# A minibinder against a clostridial anti-sigma factor antagonist

The target was an anti-sigma factor antagonist from Clostridia.

Target sequence: MNEMFELEGTALMIHLPAEVDHPVSDEIRKESDRILSKQYIRTMFFDFEKTAFMDSSGIGLLMGRYRALGMRQGCICAVKVNSRIDKLLHLSGVHRYIEIKKIQEEENR

Starting binder sequence: SRERRENEEIFAAGLKIYKGLVQSMKDNGYDMTVVDGDFAKLAASNDIKEKIAILEIIFKKAIEVFLA

Here is the predicted structure of the unmutated complex.
């Protein structure tokens, strides 16, 4: 079983690896396309918990999936995003199109 | 300064990502000439904050072309 992909109703959770590069992005695109051809997905969640690095193919993946789901607001959500990835997502402007939920920090004293 | 160092790091990372994105779009047949003037402004700039702002414009245009 491919533990990277997790289905829950019409939500597809995608657990990203430490480095999101061209081969990883291609694999995710192809598998998510296969899933979309067989069932309705309303929302894709990209779990960045383990991710320390992302290149341009990762930006393309997020925007490509946004387009594939009909460019509906909220159809793509990046979750557990650390501060480095958050800065790259904002610099690239994808935050205008996808939702970003950062890793929750412990409460301040 | 720490602010200057952070700005340089953000710009370097962003430029690397942008070059990959634009090249991939060109390889897939997108017409990216809309960003040529912005690249010229970027190359002429000596102000890191201005360079970052221009890079943000370039990213915005690239995404708009992709989504059009």
């Amino acid at each position: 079983m491919n533990e990277m992909f997790e289905l829950e109703g019409t939500a597809l959770m995608i657990h990203l690896p430490a480095e999101v590069d061209h081969p990883v992005s291609d694999e995710i695109r192809k598998e998510s396309d296969r899933i979309l051809s067989k069932q309705y997905i309303r929302t894709m969640f990209f779990d960045f918990e383990k991710t320390a690095f992302m290149d341009s193919s990762g930006i393309g993946l997020l925007m490509g999936r946004y387009r594939a789901l009909g460019m509906r607001q909220g159809c793509i959500c990046a979750v557990k995003v650390n501060s480095r990835i958050d800065k790259l997502l904002h610099l690239s402007g994808v935050h205008r199109y996808i939702e970003i939920k950062k890793i929750q920090e412990e409460e301040n004293r | 300064s720490r602010e200057r160092r952070e700005n340089e790091e953000i710009f370097a990372a962003g430029l690397k990502i942008y070059k990959g994105l634009v090249q991939s779009m060109k390889d897939n047949g997108y017409d990216m000439t809309v960003v040529d003037g912005d690249f010229a402004k970027l190359a002429a700039s000596n102000d890191i904050k201005e360079k970052i702002a221009i890079l943000e414009i370039i990213f915005k245009k690239a995404i708009e072309v992709f989504l059009a």

All structures and binding outcomes described here were predicted by computation, and none was measured in an experiment.

## The binder's third helix

The starting design served as the current lead, and the first mutant carried leucine in place of its Phe66. The phenylalanine had rested against target Met63, Gly64 and Arg67, with a backbone hydrogen bond to Arg67. The mutation weakened predicted binding. The mutant could not be placed reliably on the target, perhaps because leucine lacked the broad ring needed to cover the surface over Gly64.

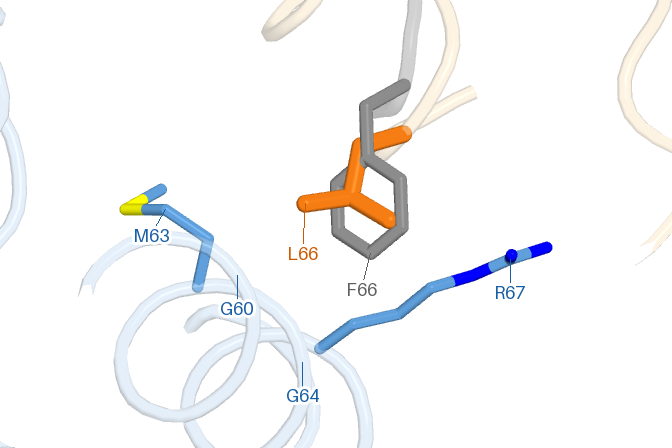
Leucine (orange) in place of binder Phe66 (gray), with target Gly60, Met63, Gly64 and Arg67 in blue. Each close-up shows one of several predicted models, with close polar atoms joined by dashes; only those that persist from model to model count as bonds in the text.

The neighboring binder residue, Leu67, lay against target Met63, Tyr66, Met71 and Tyr97. With alanine in its place, computed binding went down. No dependable bound arrangement emerged, and a lone methyl group was probably too short to reach these sulfur-containing and aromatic side chains.

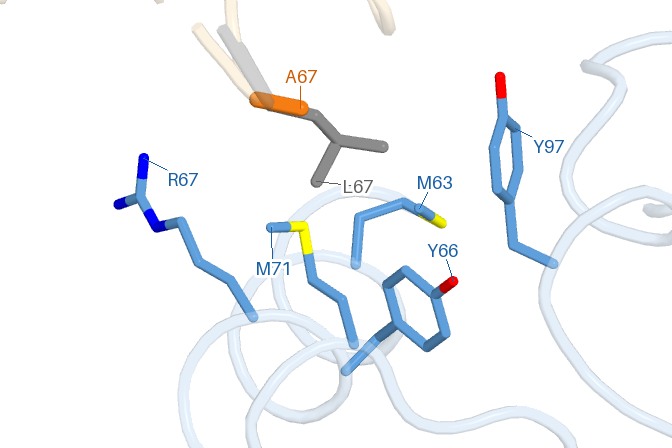
Alanine in place of binder Leu67, overlaid on the current lead's pose, with target Met63, Tyr66, Met71 and Tyr97.

Another mutant had phenylalanine in place of binder Ile63, which touched target Gly93, Val94 and Tyr97. For modelled binding, the mutation was detrimental. The geometry of the complex became uncertain, suggesting that a rigid ring, although hydrophobic, did not fit the space isoleucine had occupied.

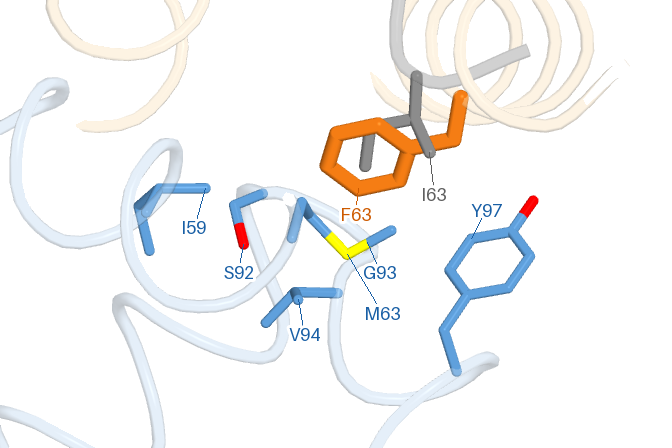
Phenylalanine in place of binder Ile63, near target Met63, Gly93, Val94 and Tyr97.

Leucine in place of binder Glu56 removed a charge from a side chain that leaned on target Leu91. The predicted consequence was weakened binding, with no well-defined complex. The contacts did not explain this, since two leucines ordinarily pack well together. Glutamate may have suited a partly exposed site, with its methylene groups against the target and its carboxylate in water.

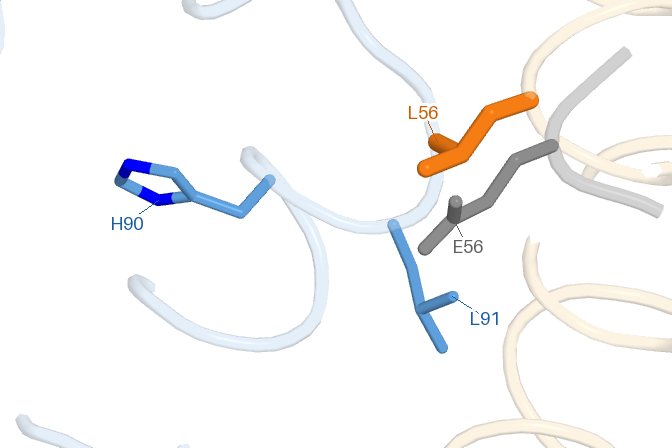
Leucine in place of binder Glu56, beside target His90 and Leu91.

## The binder's first helix

Binder Gly20 only grazed target Ser56. Serine in place of this glycine weakened computed binding. The position of the mutant on the target was left in doubt, and a plausible reading was that the helix passed too close to accept even a small side chain comfortably.

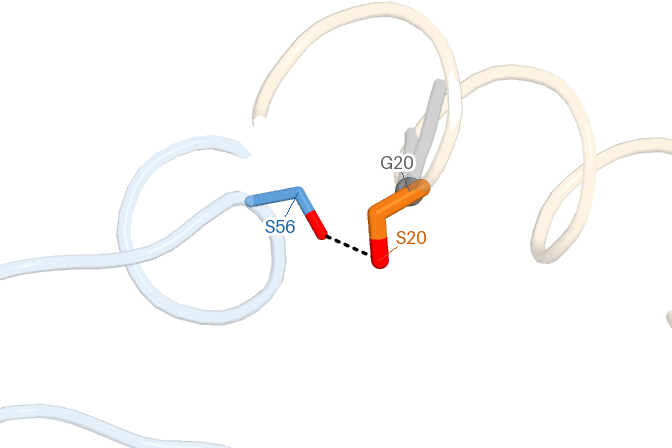
Serine in place of binder Gly20, opposite target Ser56.

Roughly a turn away, binder Ile17 sat against target Asp55, Ser56 and Leu88. With arginine in its place, predicted binding went down. A salt bridge to Asp55 was chemically conceivable, but no credible complex supported one. The long, charged side chain probably gave up the compact nonpolar contact with Leu88.

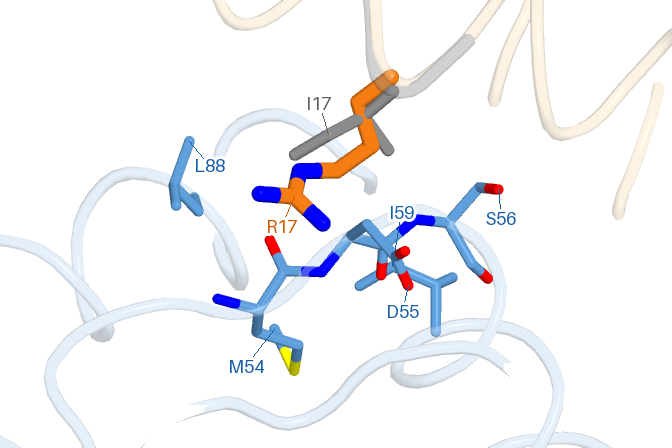
Arginine in place of binder Ile17, overlaid on the current lead's pose, with target Asp55, Ser56 and Leu88.

The next mutant carried methionine in place of binder Ile10, which made only glancing contact with target Leu91. For expected binding, this mutation was detrimental. No bound orientation could be trusted, possibly because the flexible, unbranched chain gained too little packing to repay the cost of holding it still.

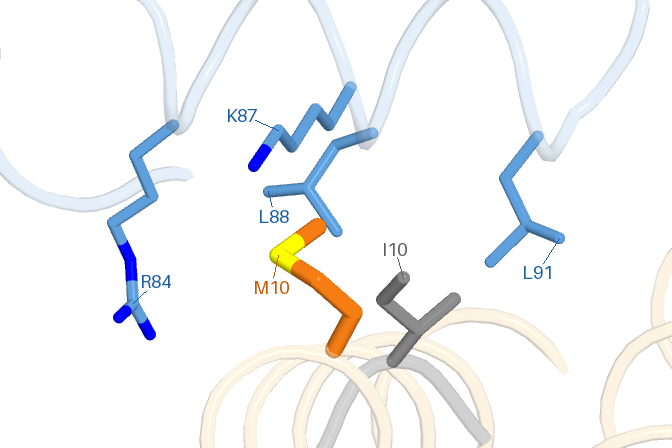
Methionine in place of binder Ile10, near target Arg84, Lys87, Leu88 and Leu91.

Tyrosine in place of binder Ile17 put an aromatic ring where isoleucine had met target Asp55, Ser56 and Leu88. The modelled consequence was weakened binding. As with arginine, the binder found no convincing seat on the target, which suggested that the site was poorly shaped for a large side chain with a polar tip.

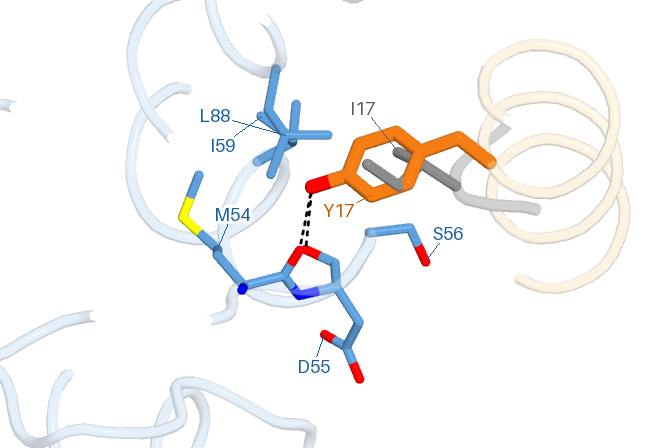
Tyrosine in place of binder Ile17, with target Asp55, Ser56, Ile59 and Leu88.

## The target surface around Leu91 and Tyr97

Valine in place of binder Ile63 trimmed one carbon from the side chain lying against target Gly93, Val94 and Tyr97. This weakened predicted binding and left the interface unresolved. Since both a larger and a smaller hydrophobic residue had fared worse, the position appeared to depend on a close match of size and shape.

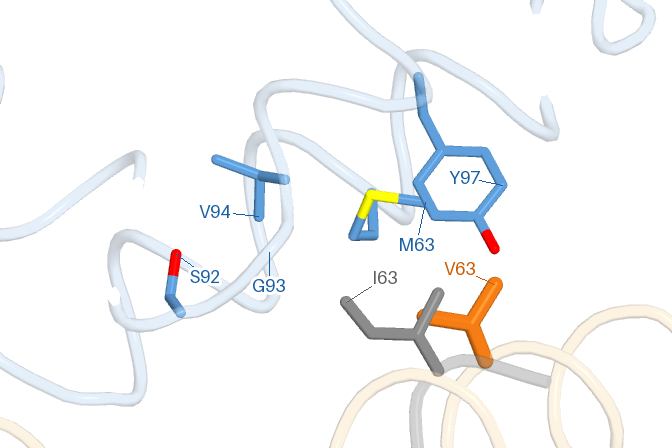
Valine in place of binder Ile63, near target Met63, Gly93, Val94 and Tyr97.

Ile52, earlier in the binder's third helix, just brushed target Leu91. With methionine in its place, computed binding went down, and the mutant had no reliable placement. So marginal a contact hardly accounted for the loss, although the branched isoleucine may have helped to hold the binder's own helices together.

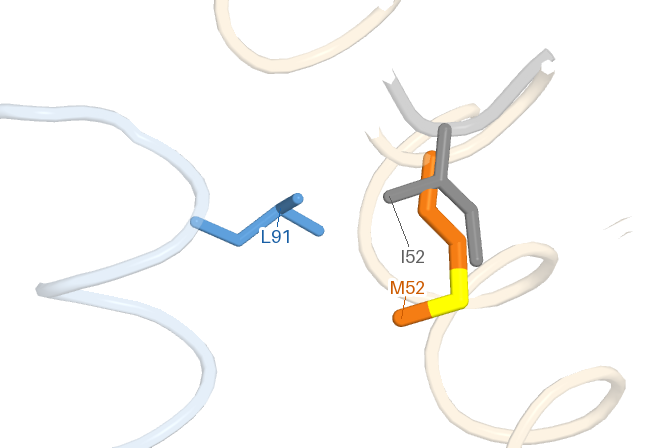
Methionine in place of binder Ile52, beside target Leu91.

Binder Leu55 pressed more fully against the same target Leu91. For modelled binding, lysine in place of Leu55 was detrimental. Its new contacts could not be assigned with confidence, but a charged amine is costly to remove from water and was probably a poor partner for the target's leucine.

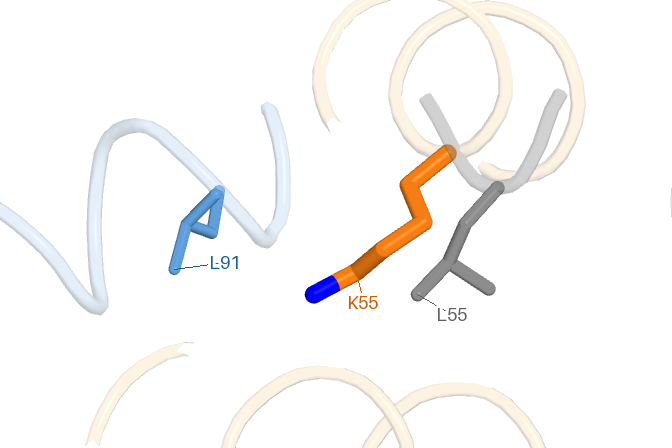
Lysine in place of binder Leu55, beside target Leu91.

Leucine in place of binder Ile10 shifted the branch point of a side chain that had scarcely reached target Leu91. The predicted consequence was strengthened binding, and this mutant became the current lead. Leu10 now lay against both Lys87 and Leu91 of the target. Its forked tip probably fitted this helical surface better than isoleucine or methionine had, and leucine's preference for helices may also have helped relative to isoleucine.

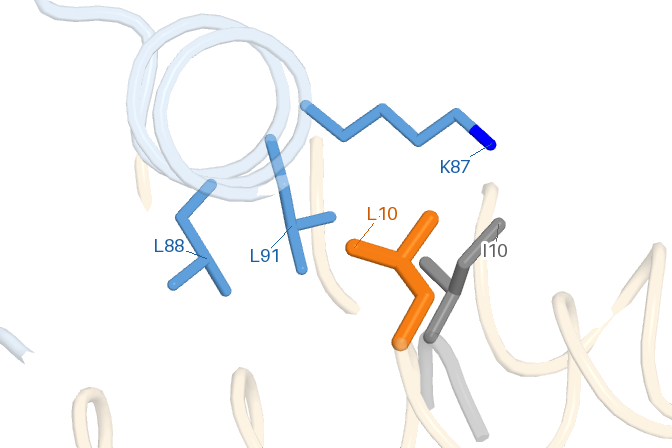
Leucine in place of binder Ile10, with target Lys87, Leu88 and Leu91.

With Leu10 retained, the next mutant had serine in place of binder Leu67, the residue nestled among target Met63, Tyr66, Met71 and Tyr97. The mutation greatly weakened computed binding, and no trustworthy complex remained. Like alanine, serine probably left this hydrophobic patch uncovered, and its hydroxyl offered little in return.

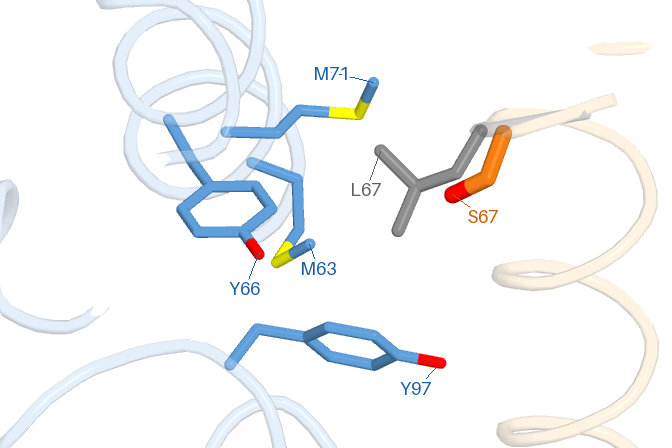
Serine in place of binder Leu67, overlaid on the current lead's pose, with target Met63, Tyr66, Met71 and Tyr97.

## The target's Ser56 and the binder's second helix

In the current lead, Ile17 still met target Asp55, Ser56 and Leu88. With threonine in its place, expected binding went down sharply, and the bound arrangement became uncertain. Threonine branches as isoleucine does but is shorter and polar. Taken with arginine and tyrosine, it pointed to a need for a medium-sized, fully nonpolar side chain.

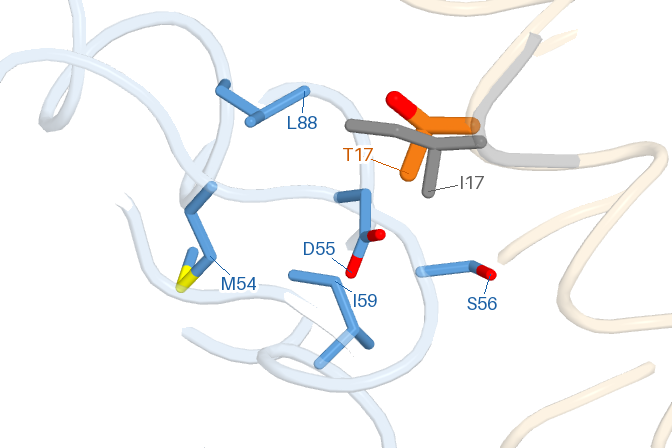
Threonine in place of binder Ile17, with target Asp55, Ser56, Ile59 and Leu88.

Threonine in place of binder Gly20 added a branched side chain where glycine had skimmed target Ser56. For predicted binding, the mutation was strongly detrimental. Thr20 did make fuller contact with Ser56, so the contacts alone did not explain the loss. As with serine, the added bulk may have hindered the close approach of the first helix.

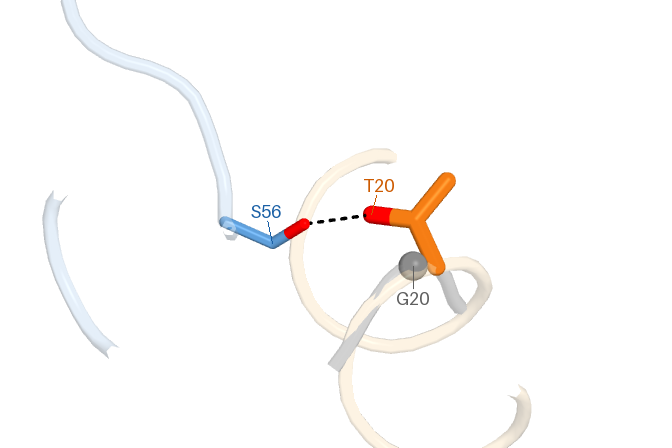
Threonine in place of binder Gly20, opposite target Ser56.

Glutamate in place of Phe39 altered a residue in the binder's second helix that had no lasting contact with the target. The computed consequence was greatly strengthened binding, and the mutant became the current lead. Glu39 made no persistent target contact either, but binder Ile63 gained contact with target Met63 while losing Gly93 and Val94. These changes did not clearly explain so large a gain. Glutamate may have favored the binder's fold or adjusted how its third helix was presented.

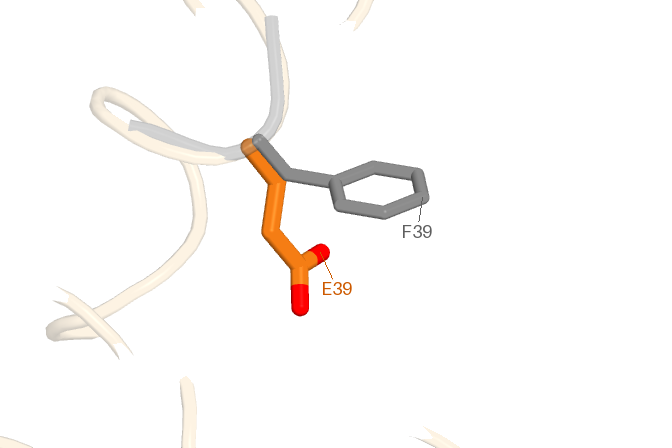
Glutamate in place of binder Phe39, with no target residue near enough to be drawn.

## The interface as a whole

The best design of the series carried leucine in place of Ile10 and glutamate in place of Phe39. Its predicted binding ranked far above that of the starting design, and its interface was modelled with confidence.

Final binder sequence: SRERRENEELFAAGLKIYKGLVQSMKDNGYDMTVVDGDEAKLAASNDIKEKIAILEIIFKKAIEVFLA

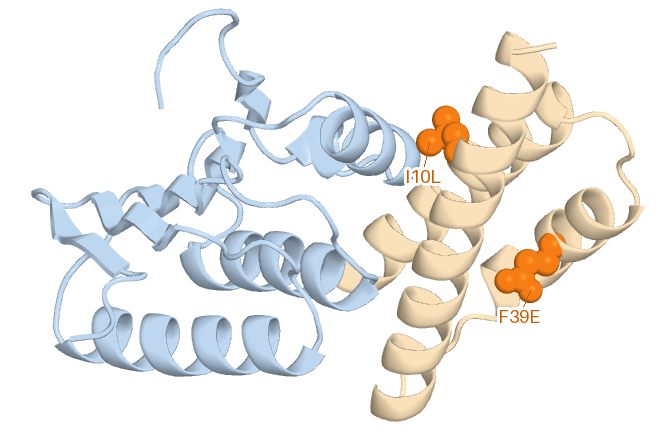
The final complex, with the target in pale blue, the binder in pale orange, and binder Leu10 and Glu39 as orange spheres.

The predictions favored closely fitted hydrophobic side chains on the binder's first and third helices. Target Leu91 gathered binder Leu10, Leu55, Glu56 and Phe59 around it, while the surface around target Met63 and Tyr97 received binder Ile63, Phe66 and Leu67. Among the residues compared, the binder did best with leucine at 10, 55 and 67, isoleucine at 17, 52 and 63, an aromatic ring at 66, glycine at 20, and glutamate at 39 and 56. Binder Tyr30 formed a hydrogen bond to target Arg67, and binder Lys60 lay against target Arg96, but like Phe59 they were never varied, so their importance remained untested.

The predictions disfavored charged or polar replacements at binder positions 17, 55 and 67, smaller side chains at 63, 66 and 67, and added bulk at 17, 20 and 63. Nor did they reward hydrophobic character for its own sake: methionine at 10 or 52 and leucine at 56 all lowered modelled binding, whereas exchanging an aromatic residue for a charged one outside the contact surface raised it greatly.